The target was Chemotaxis phosphatase CheX-like domain-containing protein from Helicobacter.

Target sequence: MLDKIIKNAFKQAIEDTLGKTPQVLDEKILEGFLSGIDIVYNDGDKNTITFISTREFLEKFGNGLLGEEDFDELALKDLSQELANLTIGLAKVLAVTEGVRFNISTPKVYGFGEFKDSSSKSLNFALEGARCSLFIHI

Starting nanobody (VHH), numbered sequentially along the chain: EVQLVESGGGVVQPGRSLRLSCAASGFHIVLFSMHWVRQAPGKGLEWIGNINNLGRTNYNPSLKSLVTISRDDSTNTLYLQMNSLRAEDTAIYYCARSPALRGEFDYWGKGTLVTVSS

This is the structural model for those sequences.
């Protein structure tokens, strides 16, 4: 349920902001710019969503969103955070139609690094070859 | 197709309150920064304020005590509440969209006329 909602939110957020539709893939990436955001339910349960984006993905995202090029590391971190904000912010709206309500945290930005995926469900995307993976932690 | 349609304008007496609506279609307002702007007869555009994708509002300091911007994400609608209306608040009121982080307004509504008159 949540994974379908988040998948649709990611696709729609990219479509609304960039006018492009990302491809859905099975292959995950484990290295890139990392951001995390929490979904918190009324009963206190939560899911953490980890976003991993390649430099190329964030450059395409930033170019489409802002009309800018040549982003430095600080700007790429800001774009990683904004991608999480937009995706999960829209997921919250879409979730209402599915009878699901939750709150969202301010995303945490971890910078460029490697993520160890042990048992998390992943959603994997390509935008003109550039990659982004989302990991859903219960 | 992106569209913004304002409504709720009309003739209103000084001292009264009025709520304007902006119905958005073709995109989700939660993904953008949404703005209200007005233009009084014979004058330039005056920015009223915005609500960003995170729900935070900013206002023109000269209007801050008189206006409130809100949105309803479920109906994709932006609102402007105006209180204690004065004759100088007579204007065409527009909603406009900008990217979430920063950027120029890319879409505008047609506007709705508010006339504050006895």
């Amino acid at each position: 349920m949540l994974d379908k909602i988040i998948k649709n939110a990611f696709k729609q957020a990219i479509e609304d902001t960039l006018g492009k539709t990302p491809q859905v893939l099975d292959e995950k990436i484990l290295e890139g710019f990392l951001s995390g955001i929490d979904i918190v339910y009324n009963d206190g349960d939560k899911n953490t969503i980890t976003f991993i984006s390649t430099r190329e993905f964030l450059e395409k995202f930033g170019n489409g969103l802002l009309g800018e090029e040549d982003f430095d590391e600080l700007a790429l971190k800001d774009l990683s955070q904004e991608l999480a904000n937009l995706t999960i912010g829209l997921a919250k709206v879409l979730a209402v139609t599915e009878g699901v309500r939750f709150n969202i945290s301010t995303p945490k930005v971890y910078g460029f690094g490697e993520f160890k995926d042990s048992s998390s469900k992943s959603l994997n995307f390509a935008l003109e070859g550039a990659r982004c993976s989302l990991f859903i932690h219960i | 197709e992106v569209q913004l349609v304002e409504s709720g304008g009309g003739v209103v007496q000084p001292g009264r309150s009025l709520r304007l609506s902006c119905a958005a279609s073709g995109f989700h307002i939660v993904l953008f920064s949404m703005h209200w702007v007005r233009q009084a007869p014979g004058k330039g555009l005056e920015w009223i304020g915005n609500i960003n994708n995170l729900g935070r509002t900013n206002y023109n300091p000269s209007l801050k005590s008189l206006v409130t911007i809100s949105r309803d994400d479920s109906t994709n609608t932006l609102y402007l509440q105006m209180n204690s209306l004065r004759a100088e608040d007579t204007a065409i009121y527009y909603c406009a969209r900008s990217p979430a982080l920063r950027g120029e307004f890319d879409y505008w509504g047609k506007g709705t006329l508010v006339t504050v008159s006895s």

All structures and binding effects here were computed, and none was tested experimentally.

The first design made the change V30L in the nanobody's CDR1 and ranked far lower than the starting sequence. V30 had packed against the target's helical residues L90 and V93, whereas the leucine variant could not be placed reliably. Both side chains are hydrophobic, so the longer leucine may simply have lacked room.

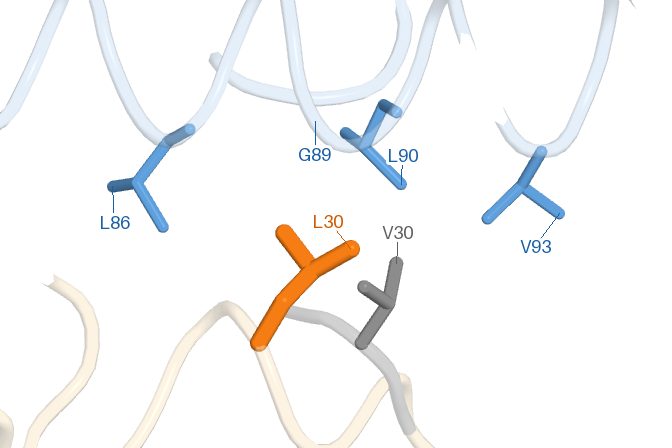
V30L beside target L86, G89, L90 and V93, with the old side chain in gray, the new one in orange and target residues in blue. The close-ups each come from a single predicted structure, whose polar contacts are dashed; the text counts only contacts that most of the models share.

With the start still serving as the parent sequence, F32H in CDR1 and R102W in CDR3 together gave a much poorer predicted binder. F32 had rested on target T17, while R102 had packed against target L66 and formed a salt bridge with E68. No dependable binding mode emerged. Histidine is more polar than phenylalanine and tryptophan cannot form a salt bridge, so either change could have been responsible.

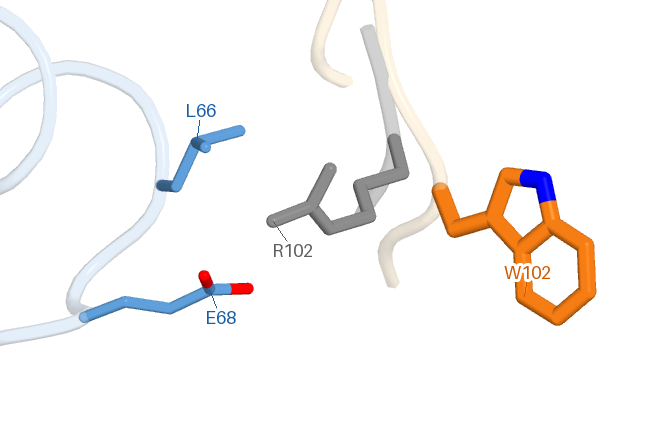
R102W near target L66 and E68, with the variant laid onto the parent's pose.

L101V in CDR3 was expected to reduce affinity sharply. Leucine had reached target L65, L66 and E82, but with valine the nanobody's position became uncertain. The shorter, beta-branched side chain probably could not fill the same space.

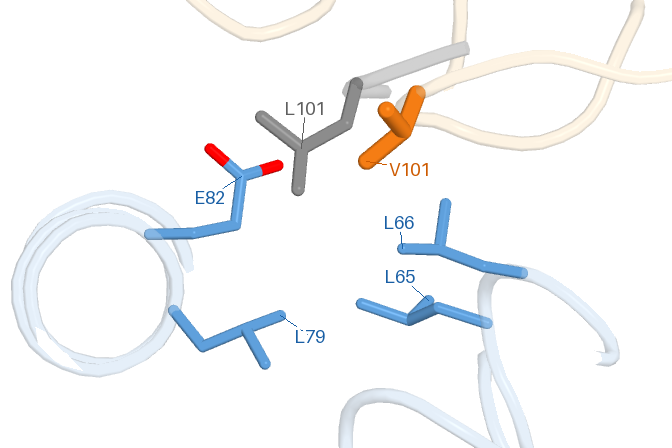
L101V with target L65, L66, L79 and E82.

The design carrying L31Y in CDR1 was far inferior by the score. L31 had nestled among target A13, D16, L86 and L90, all helical residues. The variant had no convincing fit, suggesting that a rigid ring with a polar tip was too much for this mostly hydrophobic site.

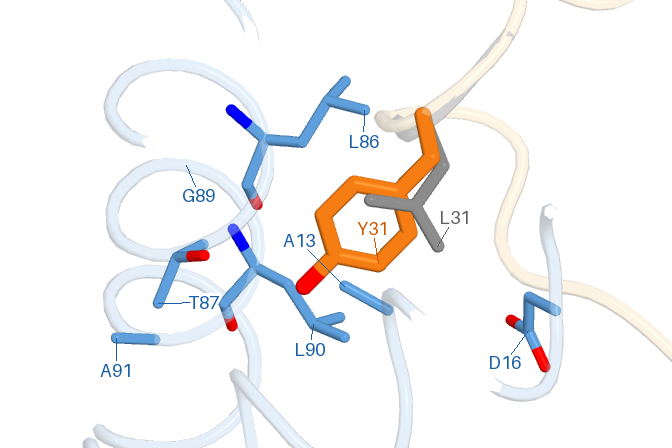
L31Y superimposed on the parent's pose, among target residues including A13, D16, L86 and L90.

P99S in CDR3 ranked lower than the parent sequence. Proline had only grazed target L65, yet the serine variant had no well-defined placement. So little contact hardly explained the loss, though proline may have helped hold the loop in shape.

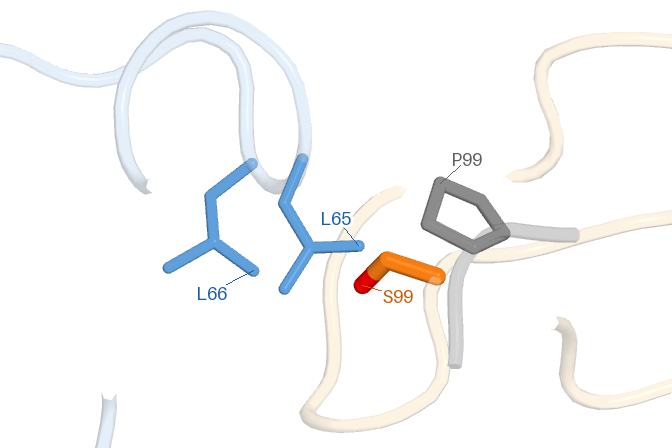
P99S near target L65 and L66.

With R56G in CDR2, the nanobody was predicted to bind more weakly. R56 had made no consistent contact with the target, and the variant's binding mode was unresolved, so contacts offered no explanation. Glycine might have made the loop too flexible.

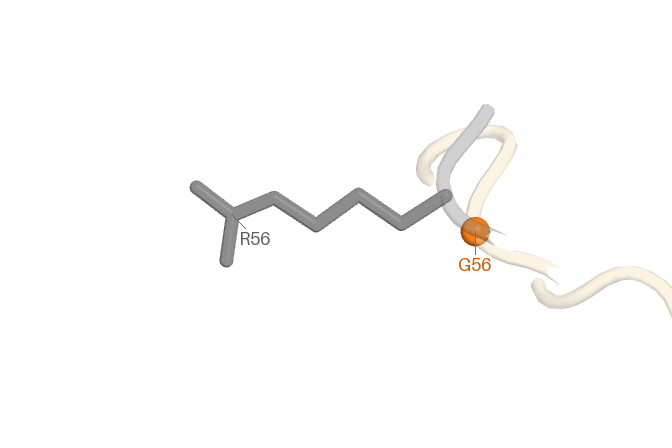
R56G, with no target residue close enough to be drawn.

F32T produced a much poorer predicted binder, leaving the starting sequence as the parent. The change removed the ring that had lain against target T17, and the complex could no longer be modeled with confidence. Threonine was probably too small to cover that surface.

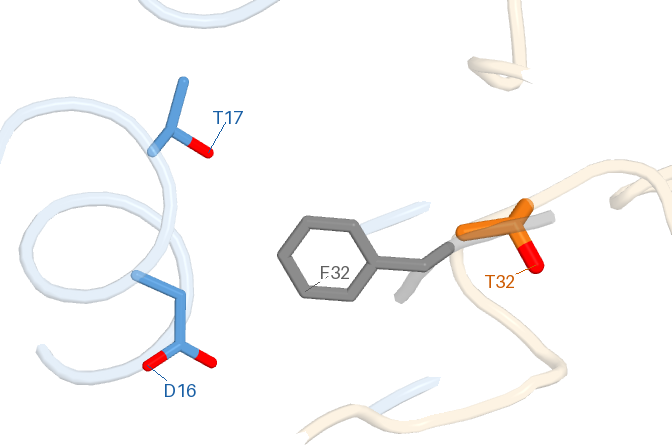
F32T beside target D16 and T17.

Combining H28Y in CDR1 with N58S in CDR2 gave a design that ranked higher. H28 had packed against target Q12 and L90 and hydrogen-bonded to D16 through both backbone and side chain. Tyrosine gave up the side-chain bond but kept the rest and also reached target L94. Binder position 58 had no lasting contact before or after. Broader hydrophobic packing was the likely benefit, although this design did not separate the changes. Both entered the parent sequence.

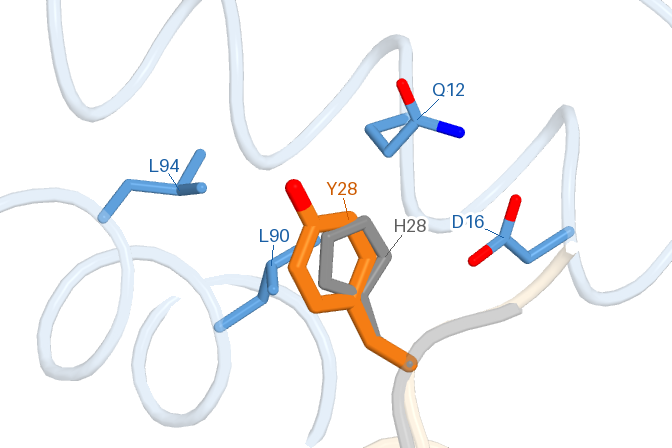
H28Y with target Q12, D16, L90 and L94.

On that background, V30S plus A100V in CDR3 was expected to reduce affinity greatly. V30 had covered target L90 and V93, A100 had just brushed target E82 and L86, and the variant lacked a reliable orientation. Serine may have sacrificed hydrophobic packing, valine may have crowded CDR3, or both.

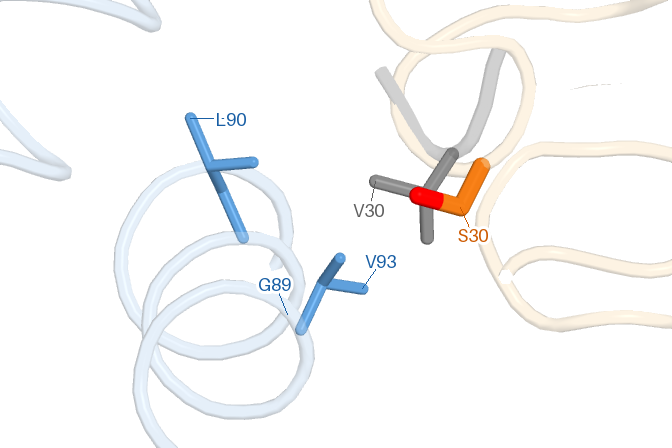
V30S overlaid on the parent's pose, near target G89, L90 and V93.

N53H in CDR2 with F105I in CDR3 was superior by the score, and both changes were carried forward. Like the asparagine before it, H53 hydrogen-bonded to target E82 and packed against L86. Neither residue at binder position 105 touched the target consistently. The unchanged contacts did not reveal which change helped or why.

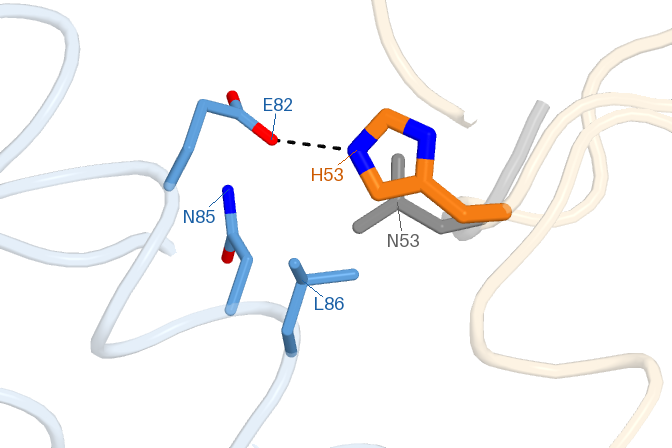
N53H beside target E82, N85 and L86.

The L101H design was predicted to bind far more weakly than this new parent sequence. Histidine kept leucine's contacts with target L65, L66 and E82 and even added a hydrogen bond to E82, while binder H53 gained packing against that same glutamate. The cost of burying a polar ring beside the target's leucines plausibly outweighed these additions.

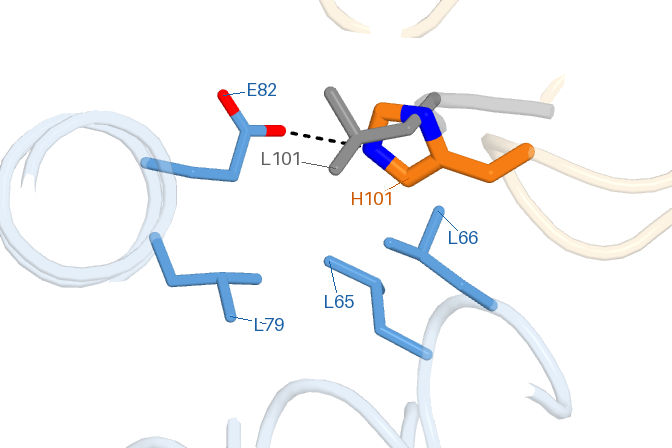
L101H with target L65, L66, L79 and E82.

Y28R ranked far lower. In the parent sequence, Y28 lay across target Q12, L90, V93 and L94, with a backbone hydrogen bond to D16. Arginine could in principle pair with that aspartate, but no trustworthy complex resulted. A flexible, charged side chain seemed a poor substitute for a ring on this largely nonpolar patch.

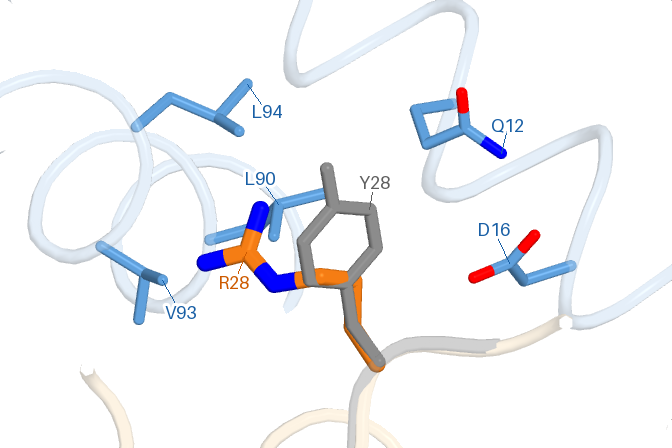
Y28R laid onto the parent's pose, with target Q12, D16, L90, V93 and L94.

The reversion Y28H, together with G103S in CDR3, made a poorer predicted binder. Histidine regained its side-chain hydrogen bond to target D16 and kept Q12 and L90, but lost V93 and L94. Binder position 103 made no persistent contact as either residue, so the lost packing was the more visible suspect.

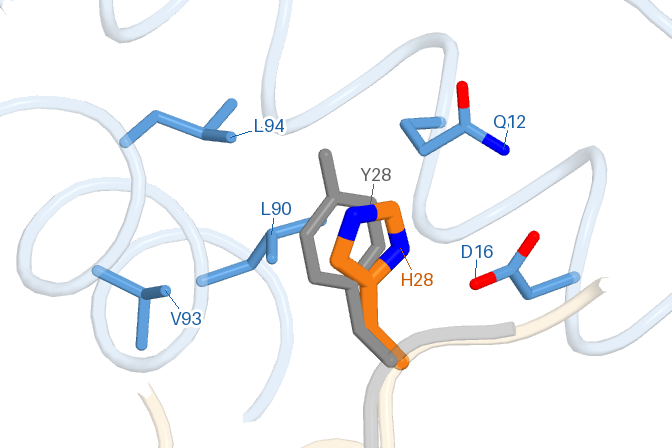
Y28H beside target Q12, D16, L90, V93 and L94.

G103S alone was expected to enhance affinity and joined the parent sequence. Serine itself had no regular contact with the target, but neighboring binder R102 gained packing against target L65 and a hydrogen bond to its backbone. Replacing glycine may have steadied the loop. The result also traced the previous design's loss to Y28H, since the two designs differed only there.

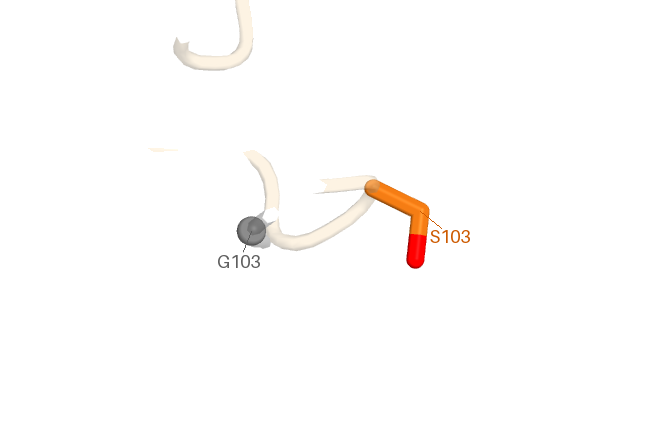
G103S, with no target residue near enough to show.

F32E was far inferior by the score. Phenylalanine had packed against target D16 and T17, and the glutamate variant could not be positioned with any certainty. Losing the ring and bringing a negative charge close to D16 were both likely penalties.

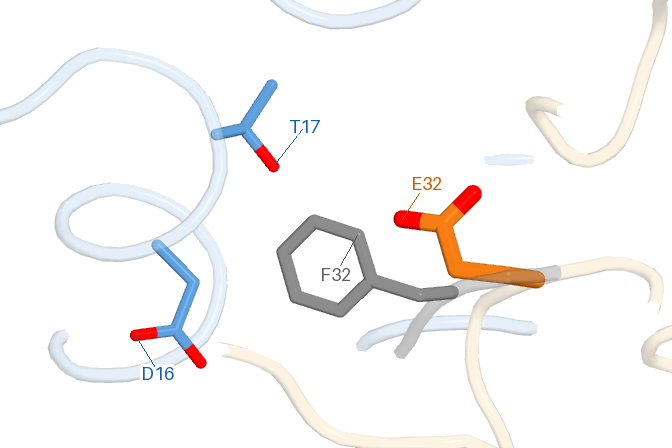
F32E next to target D16 and T17.

With A100P, the nanobody was predicted to bind more tightly, and the change was kept. Alanine had only skimmed target L65 and L86, whereas proline packed against T17 and L86. In exchange, binder L101 lost its packing against target L65, and R102 lost its hydrogen bond to that residue's backbone. Better filling of the interface, perhaps with a stiffer loop, apparently more than compensated.

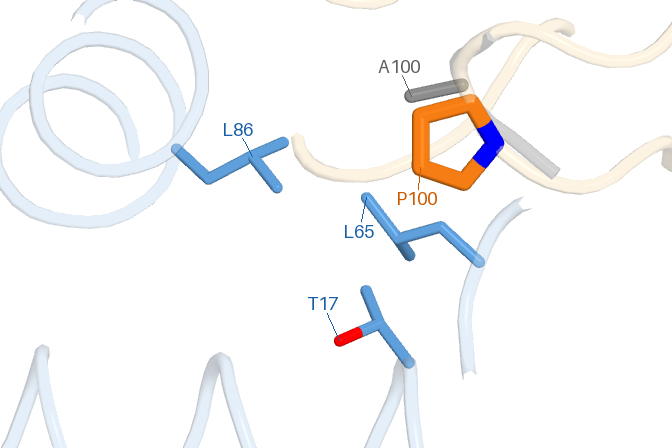
A100P with target T17, L65 and L86.

L101F paired with R102S ranked lower, so neither was retained. Phenylalanine kept leucine's contacts with target L66 and E82 and extended to L79, but serine lost arginine's packing against target L65 and L66. That loss may have outweighed the new contact, though an awkward fit of the larger ring could not be excluded.

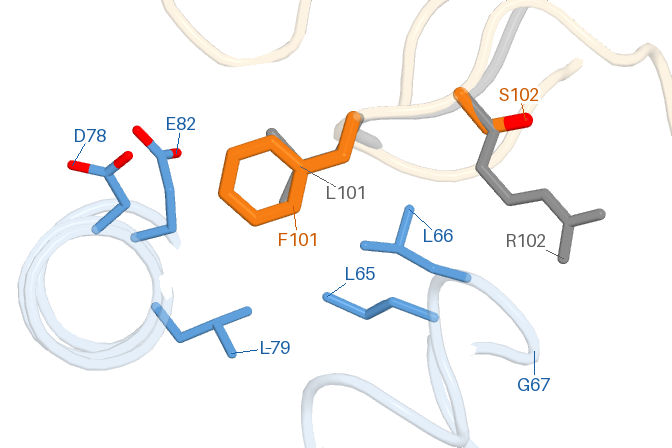
L101F and R102S among target residues including L65, L66, L79 and E82.

The best design overall carried H28Y, N53H, N58S, A100P, G103S and F105I. It ranked far higher than the starting sequence, and its interface was modeled with confidence.

Final sequence: EVQLVESGGGVVQPGRSLRLSCAASGFYIVLFSMHWVRQAPGKGLEWIGNINHLGRTSYNPSLKSLVTISRDDSTNTLYLQMNSLRAEDTAIYYCARSPPLRSEIDYWGKGTLVTVSS

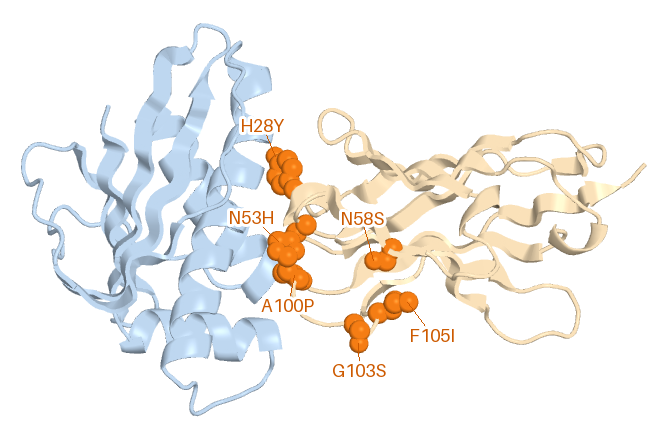
The whole final complex, with the target in pale blue, the binder in pale orange and side chains that differ from the start as orange spheres.

The predictions favored a binder that covered the target's helices with closely fitted, mostly hydrophobic side chains. In CDR1, that meant tyrosine at 28 reaching target L90 and L94, a compact valine at 30 against L90 and V93, leucine at 31 between A13 and L86, and phenylalanine at 32 over D16 and T17. In CDR2, H53 supplied a hydrogen bond to target E82, as asparagine also had. Binder L54 and framework D73 touched target N85 and V93, respectively, but were never varied.

In CDR3, the predictions favored proline at 100 against target T17 and L86, leucine at 101 against L66 and E82, and P99 and S103, probably for loop shape. The long side chain of R102 covered target L65 and L66, although it was never changed alone. The changes to avoid were extra bulk at binder positions 30 and 31, histidine or arginine at 28, a small polar or acidic residue at 32, a shorter or polar residue at 101, and glycine at 56. At both 28 and 101, good nonpolar packing ranked above an additional hydrogen bond.